# An antibody against the SCP2 domain of hydroxysteroid dehydrogenase-like protein 2

The target is the SCP2 domain of hydroxysteroid dehydrogenase-like protein 2 from Xenopus laevis. The site spans several helices, a lysine-bearing loop and the domain's C-terminal tail.

Target sequence: ASPLQETFKAIERSVNEEAVKSTQGIYQFVLSGEESGNWFLDLKNDKGGVGKGEPSTKADVVMSMDSGDFIKMFAGKMKPTMAFMSGKLKIKGDMGLALKLEKILGQMN

Starting antibody Fv: VH: QVQLVQSGAEVKKPGASVKVSCKGSGYTFALSLMHWVRQAPGQRLEWIGEILPGVSETKYNQKFKGRVTLTVDISASTAYMELSSLRSEDTAVYYCARMTRFPRVSRDIWGQGTLVTVSS VL: DVVMTQSPLSLPVTPGEPASISCRSSQSVVDSDGDYYFNWYLQKPGQSPQLLIYGASKLASGVPDRFSGSGSGTDFTLKISRVEAEDVGVYYCMQYLQDPYTFGQGTKVEIK

A model of the two together, with the target as the first chain:
Amino acid sequence: ASPLQETFKAIERSVNEEAVKSTQGIYQFVLSGEESGNWFLDLKNDKGGVGKGEPSTKADVVMSMDSGDFIKMFAGKMKPTMAFMSGKLKIKGDMGLALKLEKILGQMN
Amino acid sequence: QVQLVQSGAEVKKPGASVKVSCKGSGYTFALSLMHWVRQAPGQRLEWIGEILPGVSETKYNQKFKGRVTLTVDISASTAYMELSSLRSEDTAVYYCARMTRFPRVSRDIWGQGTLVTVSS
Amino acid sequence: DVVMTQSPLSLPVTPGEPASISCRSSQSVVDSDGDYYFNWYLQKPGQSPQLLIYGASKLASGVPDRFSGSGSGTDFTLKISRVEAEDVGVYYCMQYLQDPYTFGQGTKVEIK
């Protein structure tokens, strides 16, 4: 599996009811570059989940970036706030949910 | 259990190369930064570099650039550090370490170390 | 490179007494968000380094609360409120805001 697919598998393995309860949000990732595609992380409904494409209900935050940069961010090599300020990460929607992502990804990796 | 297990001690002559391995288990190898740090006898810890296996991105301490190569074998969950043109001052214990660069989260795990002795 | 300077380099202690170690960086190790890229490590005899304090002041998992860290910008302190025999070893500060990552000289804590 590609590094991006492995990233979302790792995220999926770490999704649980506590994460859903504490987050209450749906993330849409719009990833470009070497491997492109849309992915979602549902930390709002039921036990949560991860999938390719669009969530069944509207995402609360849409995060767009290069897929290589996303993997670096997941690994802790790129801080989400710095990626946002530098223009590498574009955020539309609930900024509070975007700020929670660093903690969520750090717990998963 | 997250573990990093390194290859055994090496004795080398000046001018040779050494390749130290570090096998990771209990976590997603491709997605975590792997760092290499060495410690010469009685000296401070010295960062050699890092690699992010999933994207094969490396960063080296300039002191070692040109002599060190970091690589990975993702299917074997193993990282490698190769140091060439060895000198006596390269005698040290070499560590691999999984370290996060995020200041708010820490998941430090270190290998047991590999003694590399360079002597005539 | 960011130079990390520890003081003292040798610290003989009596069990039960407090200990304090200083580390000074040649440049700020705090980013624009106010996050500290500064850790303390303990290397016990014959062992690999272990993380004690991250983010200048946060205890790593499993570290006793007799350890604490504090500091600002360029000046940092590790304190042990009551030294125990198991605390002997060499303590290192480290910064990772700027490449290369750099460590202090080490402070050897030993029972006198």

All structures and binding effects here are computed, not measured, and may be mistaken. Numbering is sequential along each chain. Antibody residues are marked heavy or light, and unmarked residues belong to the target.

At the start, heavy Glu50 and heavy Glu57 form salt bridges with Lys77, the latter also with Lys72, while light Asp31, light Asp33 and light Asp35 surround Lys79. Heavy Leu52 rests on Ile71, Lys72 and Ala75, and CDR-H3 lies between the loop and the tail. Each variant is built on and compared with the working design, the best so far.

## CDR-H3 and CDR-H1 at the target's termini

Heavy R101N/R107Q with light D33A leaves predicted binding about the same. Heavy Gln107 gives up the arginine's hydrogen bonds to the tail, and light Ala33 loses the Lys79 salt bridge. The pose shifts, and new contacts, including a hydrogen bond from heavy Asn101 to the Gly76 backbone, may compensate.

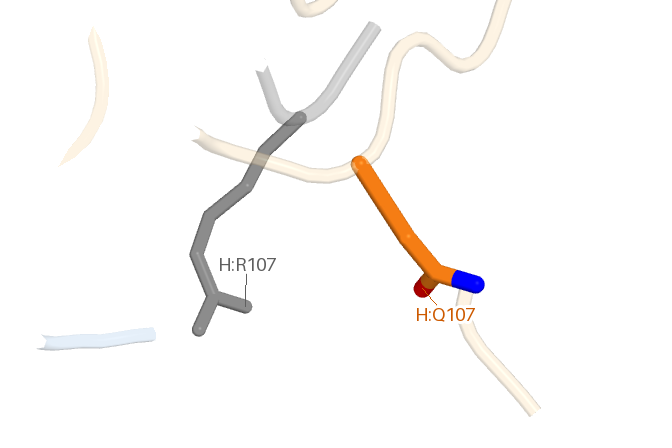
Heavy R107Q is shown with the old binder laid onto the new pose, old side chain gray and new orange; target residues, blue elsewhere, are too distant to draw. Each close-up shows one of several predicted models, with close polar atoms joined by dashes; a bond that most other predictions lack is treated as absent in the text.

Heavy T28Y/L31S/G54M makes no appreciable difference in the model. Heavy Tyr28 trades a hydrogen bond to Arg13 for packing along Lys9, Ala10 and Arg13, and heavy Met54 reaches Pro3 and Ile71. These gains may offset the leucine's lost contacts with Glu6, Thr7 and Phe74.

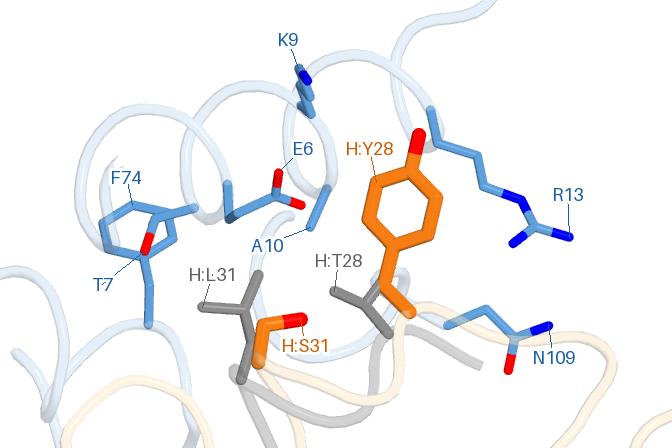
Heavy T28Y/L31S appears beside Glu6, Thr7, Lys9, Ala10, Arg13 and Phe74.

## Around Lys77 and Lys79

Heavy L31Y/E50D/R101Y is predicted to impair binding severely. No reliable pose emerges to explain it. The shorter aspartate may miss Lys77, or either tyrosine may crowd the interface.

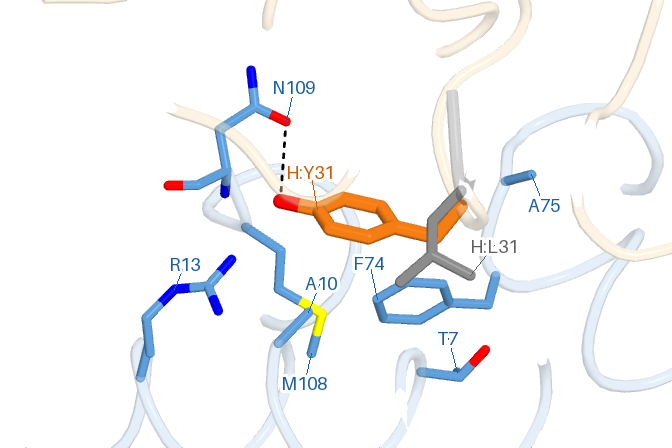
Heavy L31Y is drawn with Thr7, Ala10, Arg13 and Phe74.

With heavy L52Y/R98Q and light D33K, the antibody is far less likely to bind, by the model, and its placement is uncertain. A lysine replacing a partner of Lys79 plausibly brings repulsion, and tyrosine may not fit the leucine's space against Ile71 and Ala75.

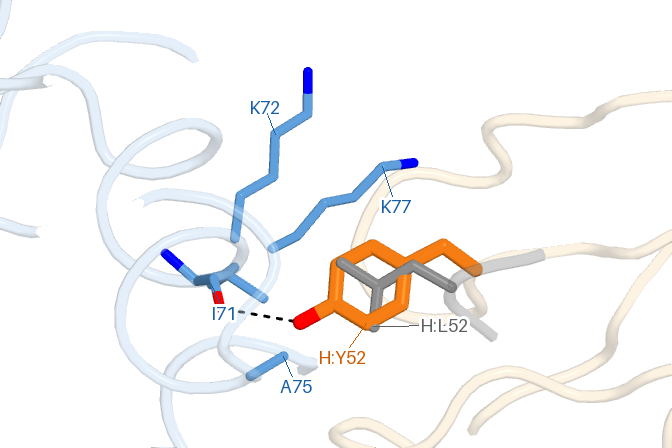
Heavy L52Y is shown with Ile71, Lys72, Ala75 and Lys77.

Combining heavy F102Y with light D31W sharply impairs predicted binding. Both original residues touch Lys79, one by packing and one by charge. Losing the acid is a plausible cost, but there is no trustworthy structure, and neither mutation can be singled out.

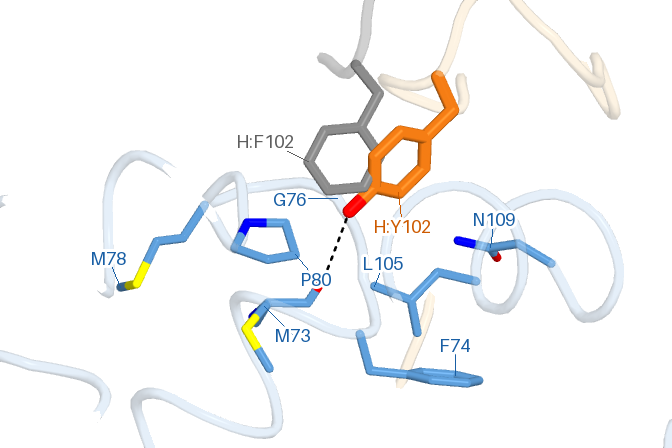
Heavy F102Y appears with Phe74, Gly76, Pro80 and Leu105.

## The CDR-H3 tip and the CDR-H2 flank

Heavy F102W/R107F is predicted to improve binding and becomes the working design. Where phenylalanine lay against Gly76, Lys79 and target Glu102, heavy Trp102 meets Phe74, Pro80, target Glu102 and Leu105, and its backbone hydrogen-bonds to that of Phe74. Heavy Phe107 lets go of the tail, and heavy Arg104 no longer sits near the like charge of Lys79. The broader indole probably covers this partly nonpolar surface better, though the mutations are not tested separately.

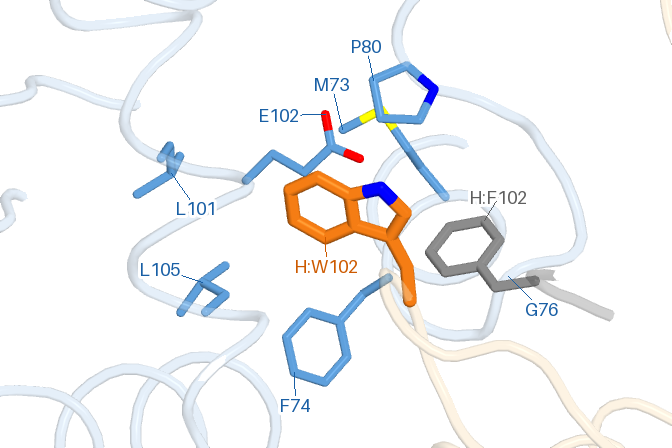
Heavy F102W is shown near Phe74, Pro80, target Glu102 and Leu105, with the old binder overlaid on the new pose.

Heavy E57L/R104T makes binding much less likely, by the model, which finds no dependable pose. Heavy Arg104 only grazed the tail, so the likelier cause is removing the acid that paired with Lys72.

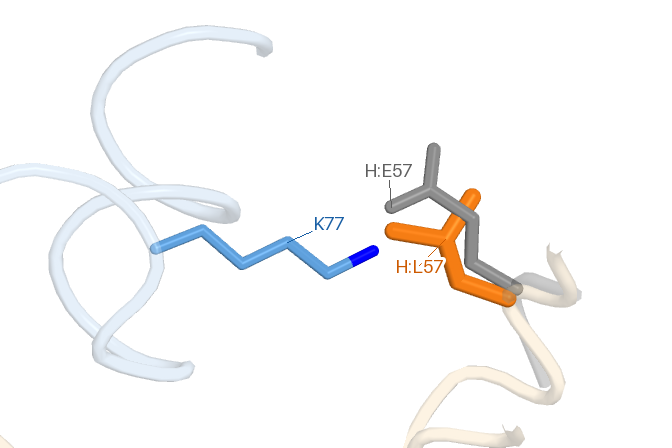
Heavy E57L appears beside Lys77, with the old binder overlaid on the new pose.

## CDR-L1 and CDR-H1 at the rim

Light D33E has essentially no predicted effect. The longer acid keeps the Lys79 salt bridge and the Thr81 hydrogen bond, suggesting that exact reach matters little here.

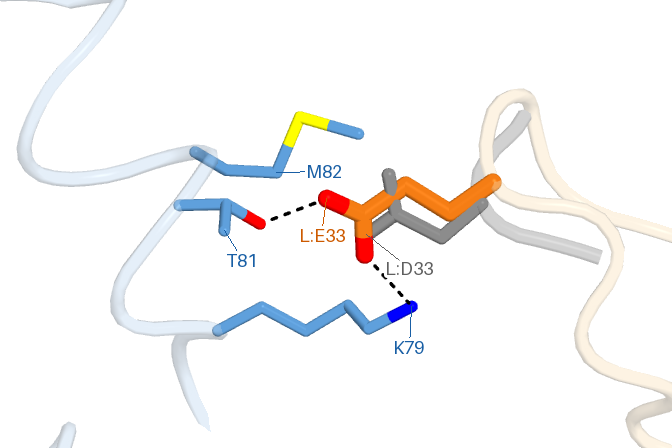
Light D33E is drawn with Lys79, Thr81 and Met82.

Heavy L31M with light S32M is predicted to impair binding. Heavy Met31 keeps Thr7 and Phe74 but exchanges Glu6 for Met108, while light Met32 finds no lasting partner. CDR-H3 loses some packing on Phe74 and Leu105, but contacts also form elsewhere, leaving the cause unclear.

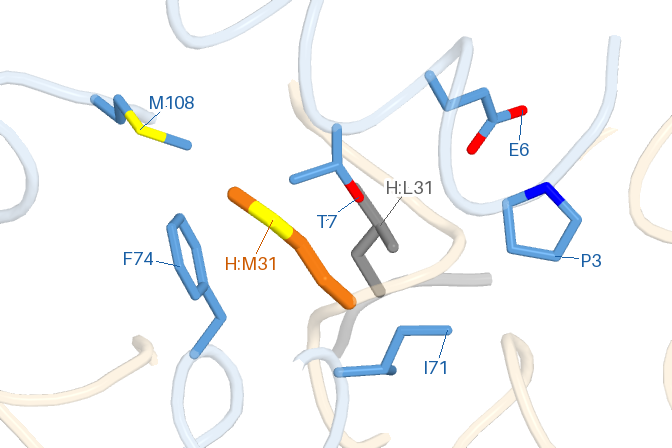
Heavy L31M is shown among Glu6, Thr7, Phe74 and Met108.

## CDR-H3 along the C-terminal helix

After heavy R101H, binding is about as likely as before, by the model. Histidine, like arginine, lies against Phe74 and Met108, and it hydrogen-bonds to the backbone of Met108 instead of Leu105. A full positive charge appears dispensable.

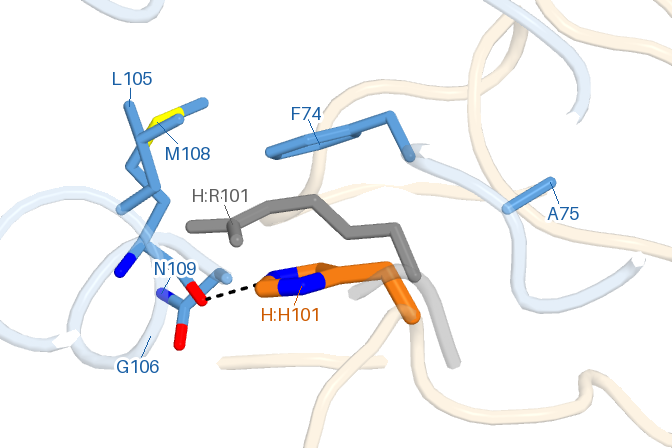
Heavy R101H appears with Phe74, Leu105, Gly106 and Met108.

A large loss of binding is predicted for heavy R101N/R104L with light D31A. No credible pose results. Asparagine at heavy 101 was tolerated in an earlier combination and heavy Arg104 made little contact, so suspicion falls on losing the light Asp31 salt bridge to Lys79.

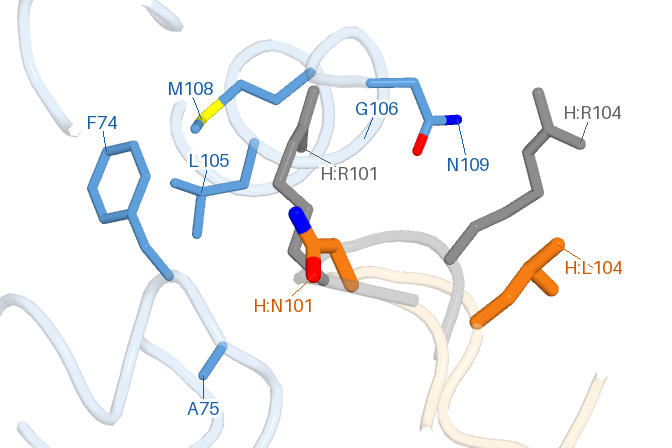
Heavy R101N/R104L is drawn near Phe74, Leu105, Met108 and Asn109.

Heavy W102D with light S32D lowers the modelled likelihood of binding. The pose shifts, heavy Asp102 merely brushes Asn109, and light Asp32 has no stable partner. The loss of the indole's packing on Phe74, Pro80 and Leu105 is a likely reason, perhaps compounded by repulsion from target Glu102.

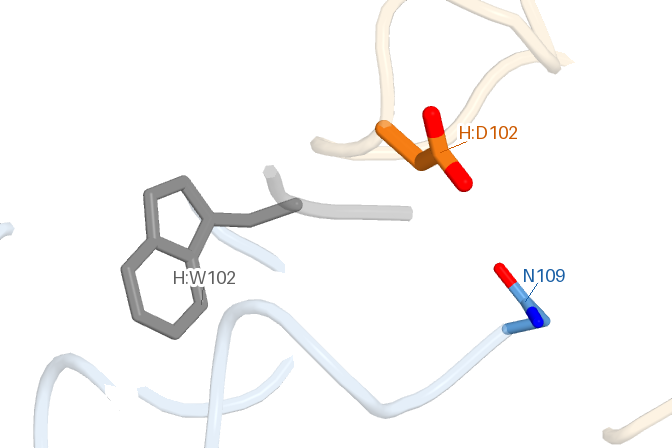
Heavy W102D is shown beside Asn109, with the old binder overlaid on the new pose.

## From Lys72 to the tail

Heavy E57D improves predicted binding and is carried into the working design. The glutamate bridged to Lys72 but only leaned on Lys77, whereas aspartate forms salt bridges with both. Being one methylene shorter apparently positions the carboxylate better between the lysines.

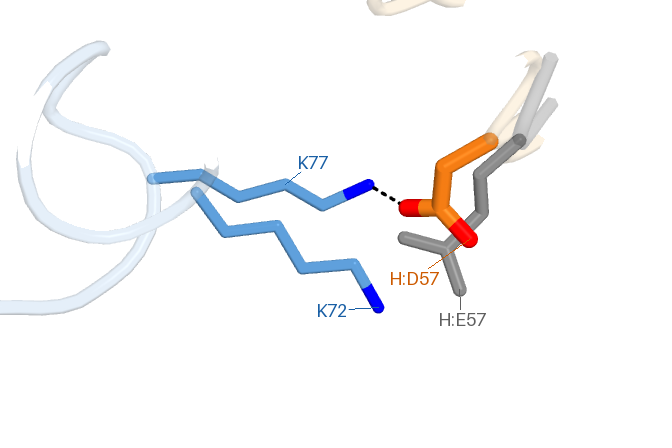
Heavy E57D appears with Lys72 and Lys77.

Heavy L31Y/R101K with light S32M is far less likely to bind, by the model, and yields no convincing complex. Tyrosine may be too bulky for the leucine's place against Glu6, Thr7 and Phe74, which would also fit the earlier heavy L31Y variant. Neither variant isolates it.

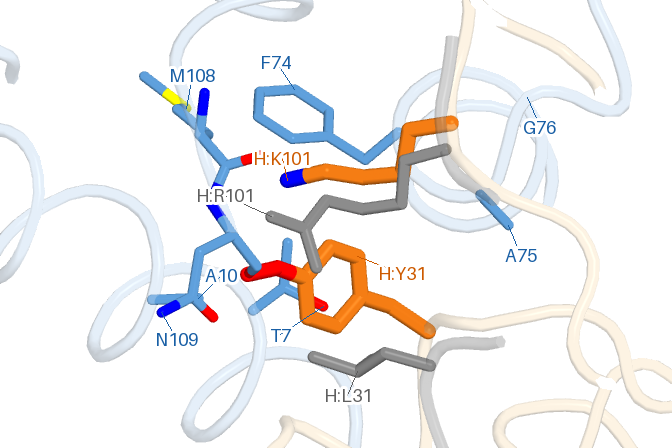
Heavy L31Y/R101K is drawn with Thr7, Ala10, Phe74, Ala75 and Met108.

Heavy W102R alone is predicted to impair binding. Arginine gains a salt bridge to target Glu102 and backbone hydrogen bonding to Asn109, but abandons Pro80. Heavy Leu33 also leaves Lys77, and light Asp33 loses its bond to Thr81. A complementary charge does not seem to replace a broad ring here.

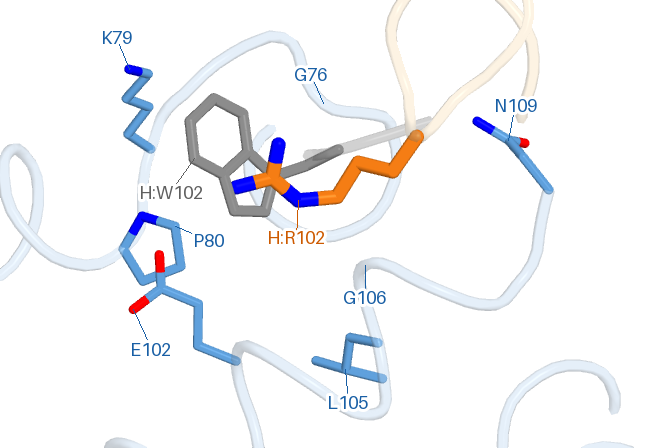
Heavy W102R is shown with Pro80, target Glu102, Gly106 and Asn109.

## The periphery and the center of the site

With heavy R104K and light F38L/Y96Q, the antibody is more likely to bind, by the model, and all three mutations enter the working design. None of the original residues touches the target consistently, and among the replacements only heavy Lys104 grazes it, at Asn109. The contacts do not explain the gain, though an effect on loop shape is possible.

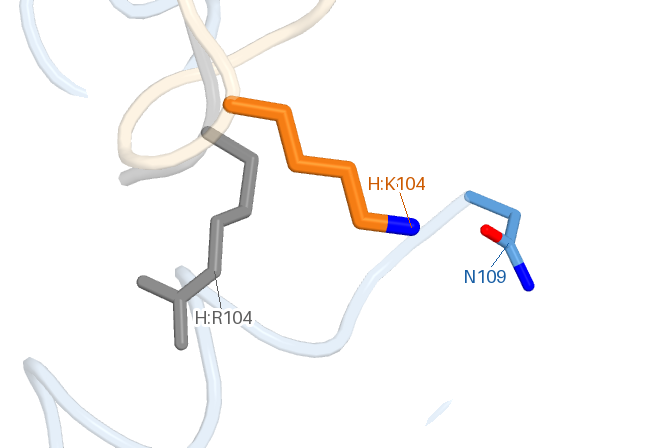
Heavy R104K appears beside Asn109.

Heavy T58E leaves predicted binding essentially unchanged. Threonine only skimmed Lys77, and glutamate makes no lasting contact, so merely placing an acid near the lysines seems insufficient.

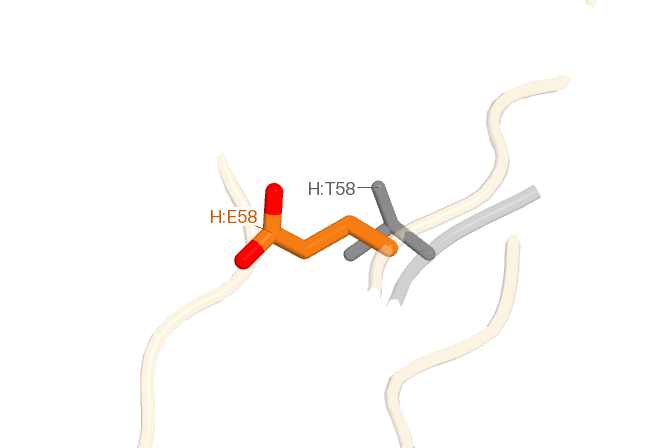
Heavy T58E is shown with no target residue near enough to draw.

Heavy W102Y impairs binding in the prediction. Tyrosine stays on Lys79 but loses the packing that tryptophan now makes on Gly76, target Glu102 and Gly106. The light Asp35 salt bridge to Lys79 and the light Asp33 bond to Thr81 also disappear, suggesting that the larger ring helps seat CDR-L1.

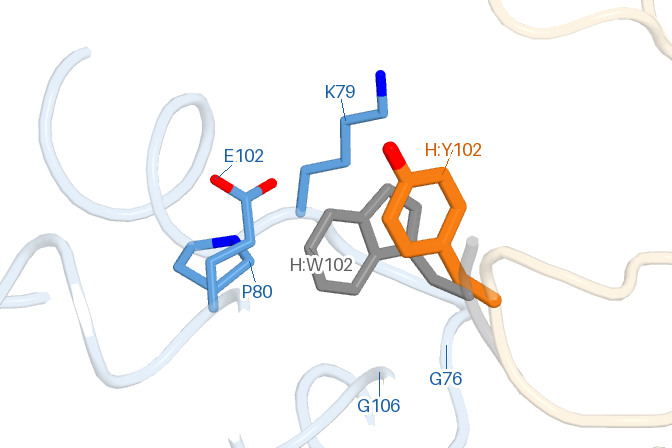
Heavy W102Y is drawn with Gly76, Lys79, Pro80, target Glu102 and Gly106.

## The whole interface

The best design carries heavy E57D/F102W/R104K/R107F and light F38L/Y96Q. By the model it is far more likely to bind than the starting antibody, with moderate confidence in the interface.

Final sequence: VH: QVQLVQSGAEVKKPGASVKVSCKGSGYTFALSLMHWVRQAPGQRLEWIGEILPGVSDTKYNQKFKGRVTLTVDISASTAYMELSSLRSEDTAVYYCARMTRWPKVSFDIWGQGTLVTVSS VL: DVVMTQSPLSLPVTPGEPASISCRSSQSVVDSDGDYYLNWYLQKPGQSPQLLIYGASKLASGVPDRFSGSGSGTDFTLKISRVEAEDVGVYYCMQQLQDPYTFGQGTKVEIK

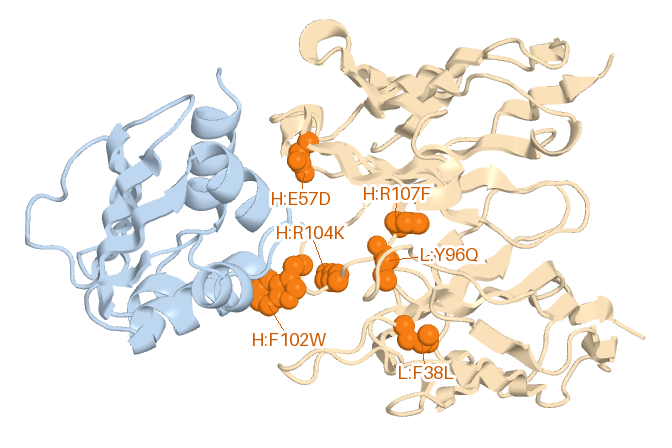
The final complex shows the target in pale blue and the antibody in pale orange, with side chains that differ from the start as orange spheres.

The predictions favor well-placed acids around the target's lysines: heavy Asp57 between Lys72 and Lys77, heavy Glu50 on Lys77, and acids at light 31, 33 and 35 around Lys79, with either aspartate or glutamate at light 33. They also favor tryptophan at heavy 102, spanning the loop and the C-terminal helix, over tyrosine, arginine or aspartate. Heavy positions 31, 33, 52 and 55 supply aliphatic packing, while heavy 101 accepts arginine or histidine, each able to pack and to hydrogen-bond with the target backbone.

With less certainty, because these mutations come in combinations, the predictions disfavor tyrosine at heavy 31 or 52, a positive charge at light 33, and removal of the acid at light 31 or heavy 57.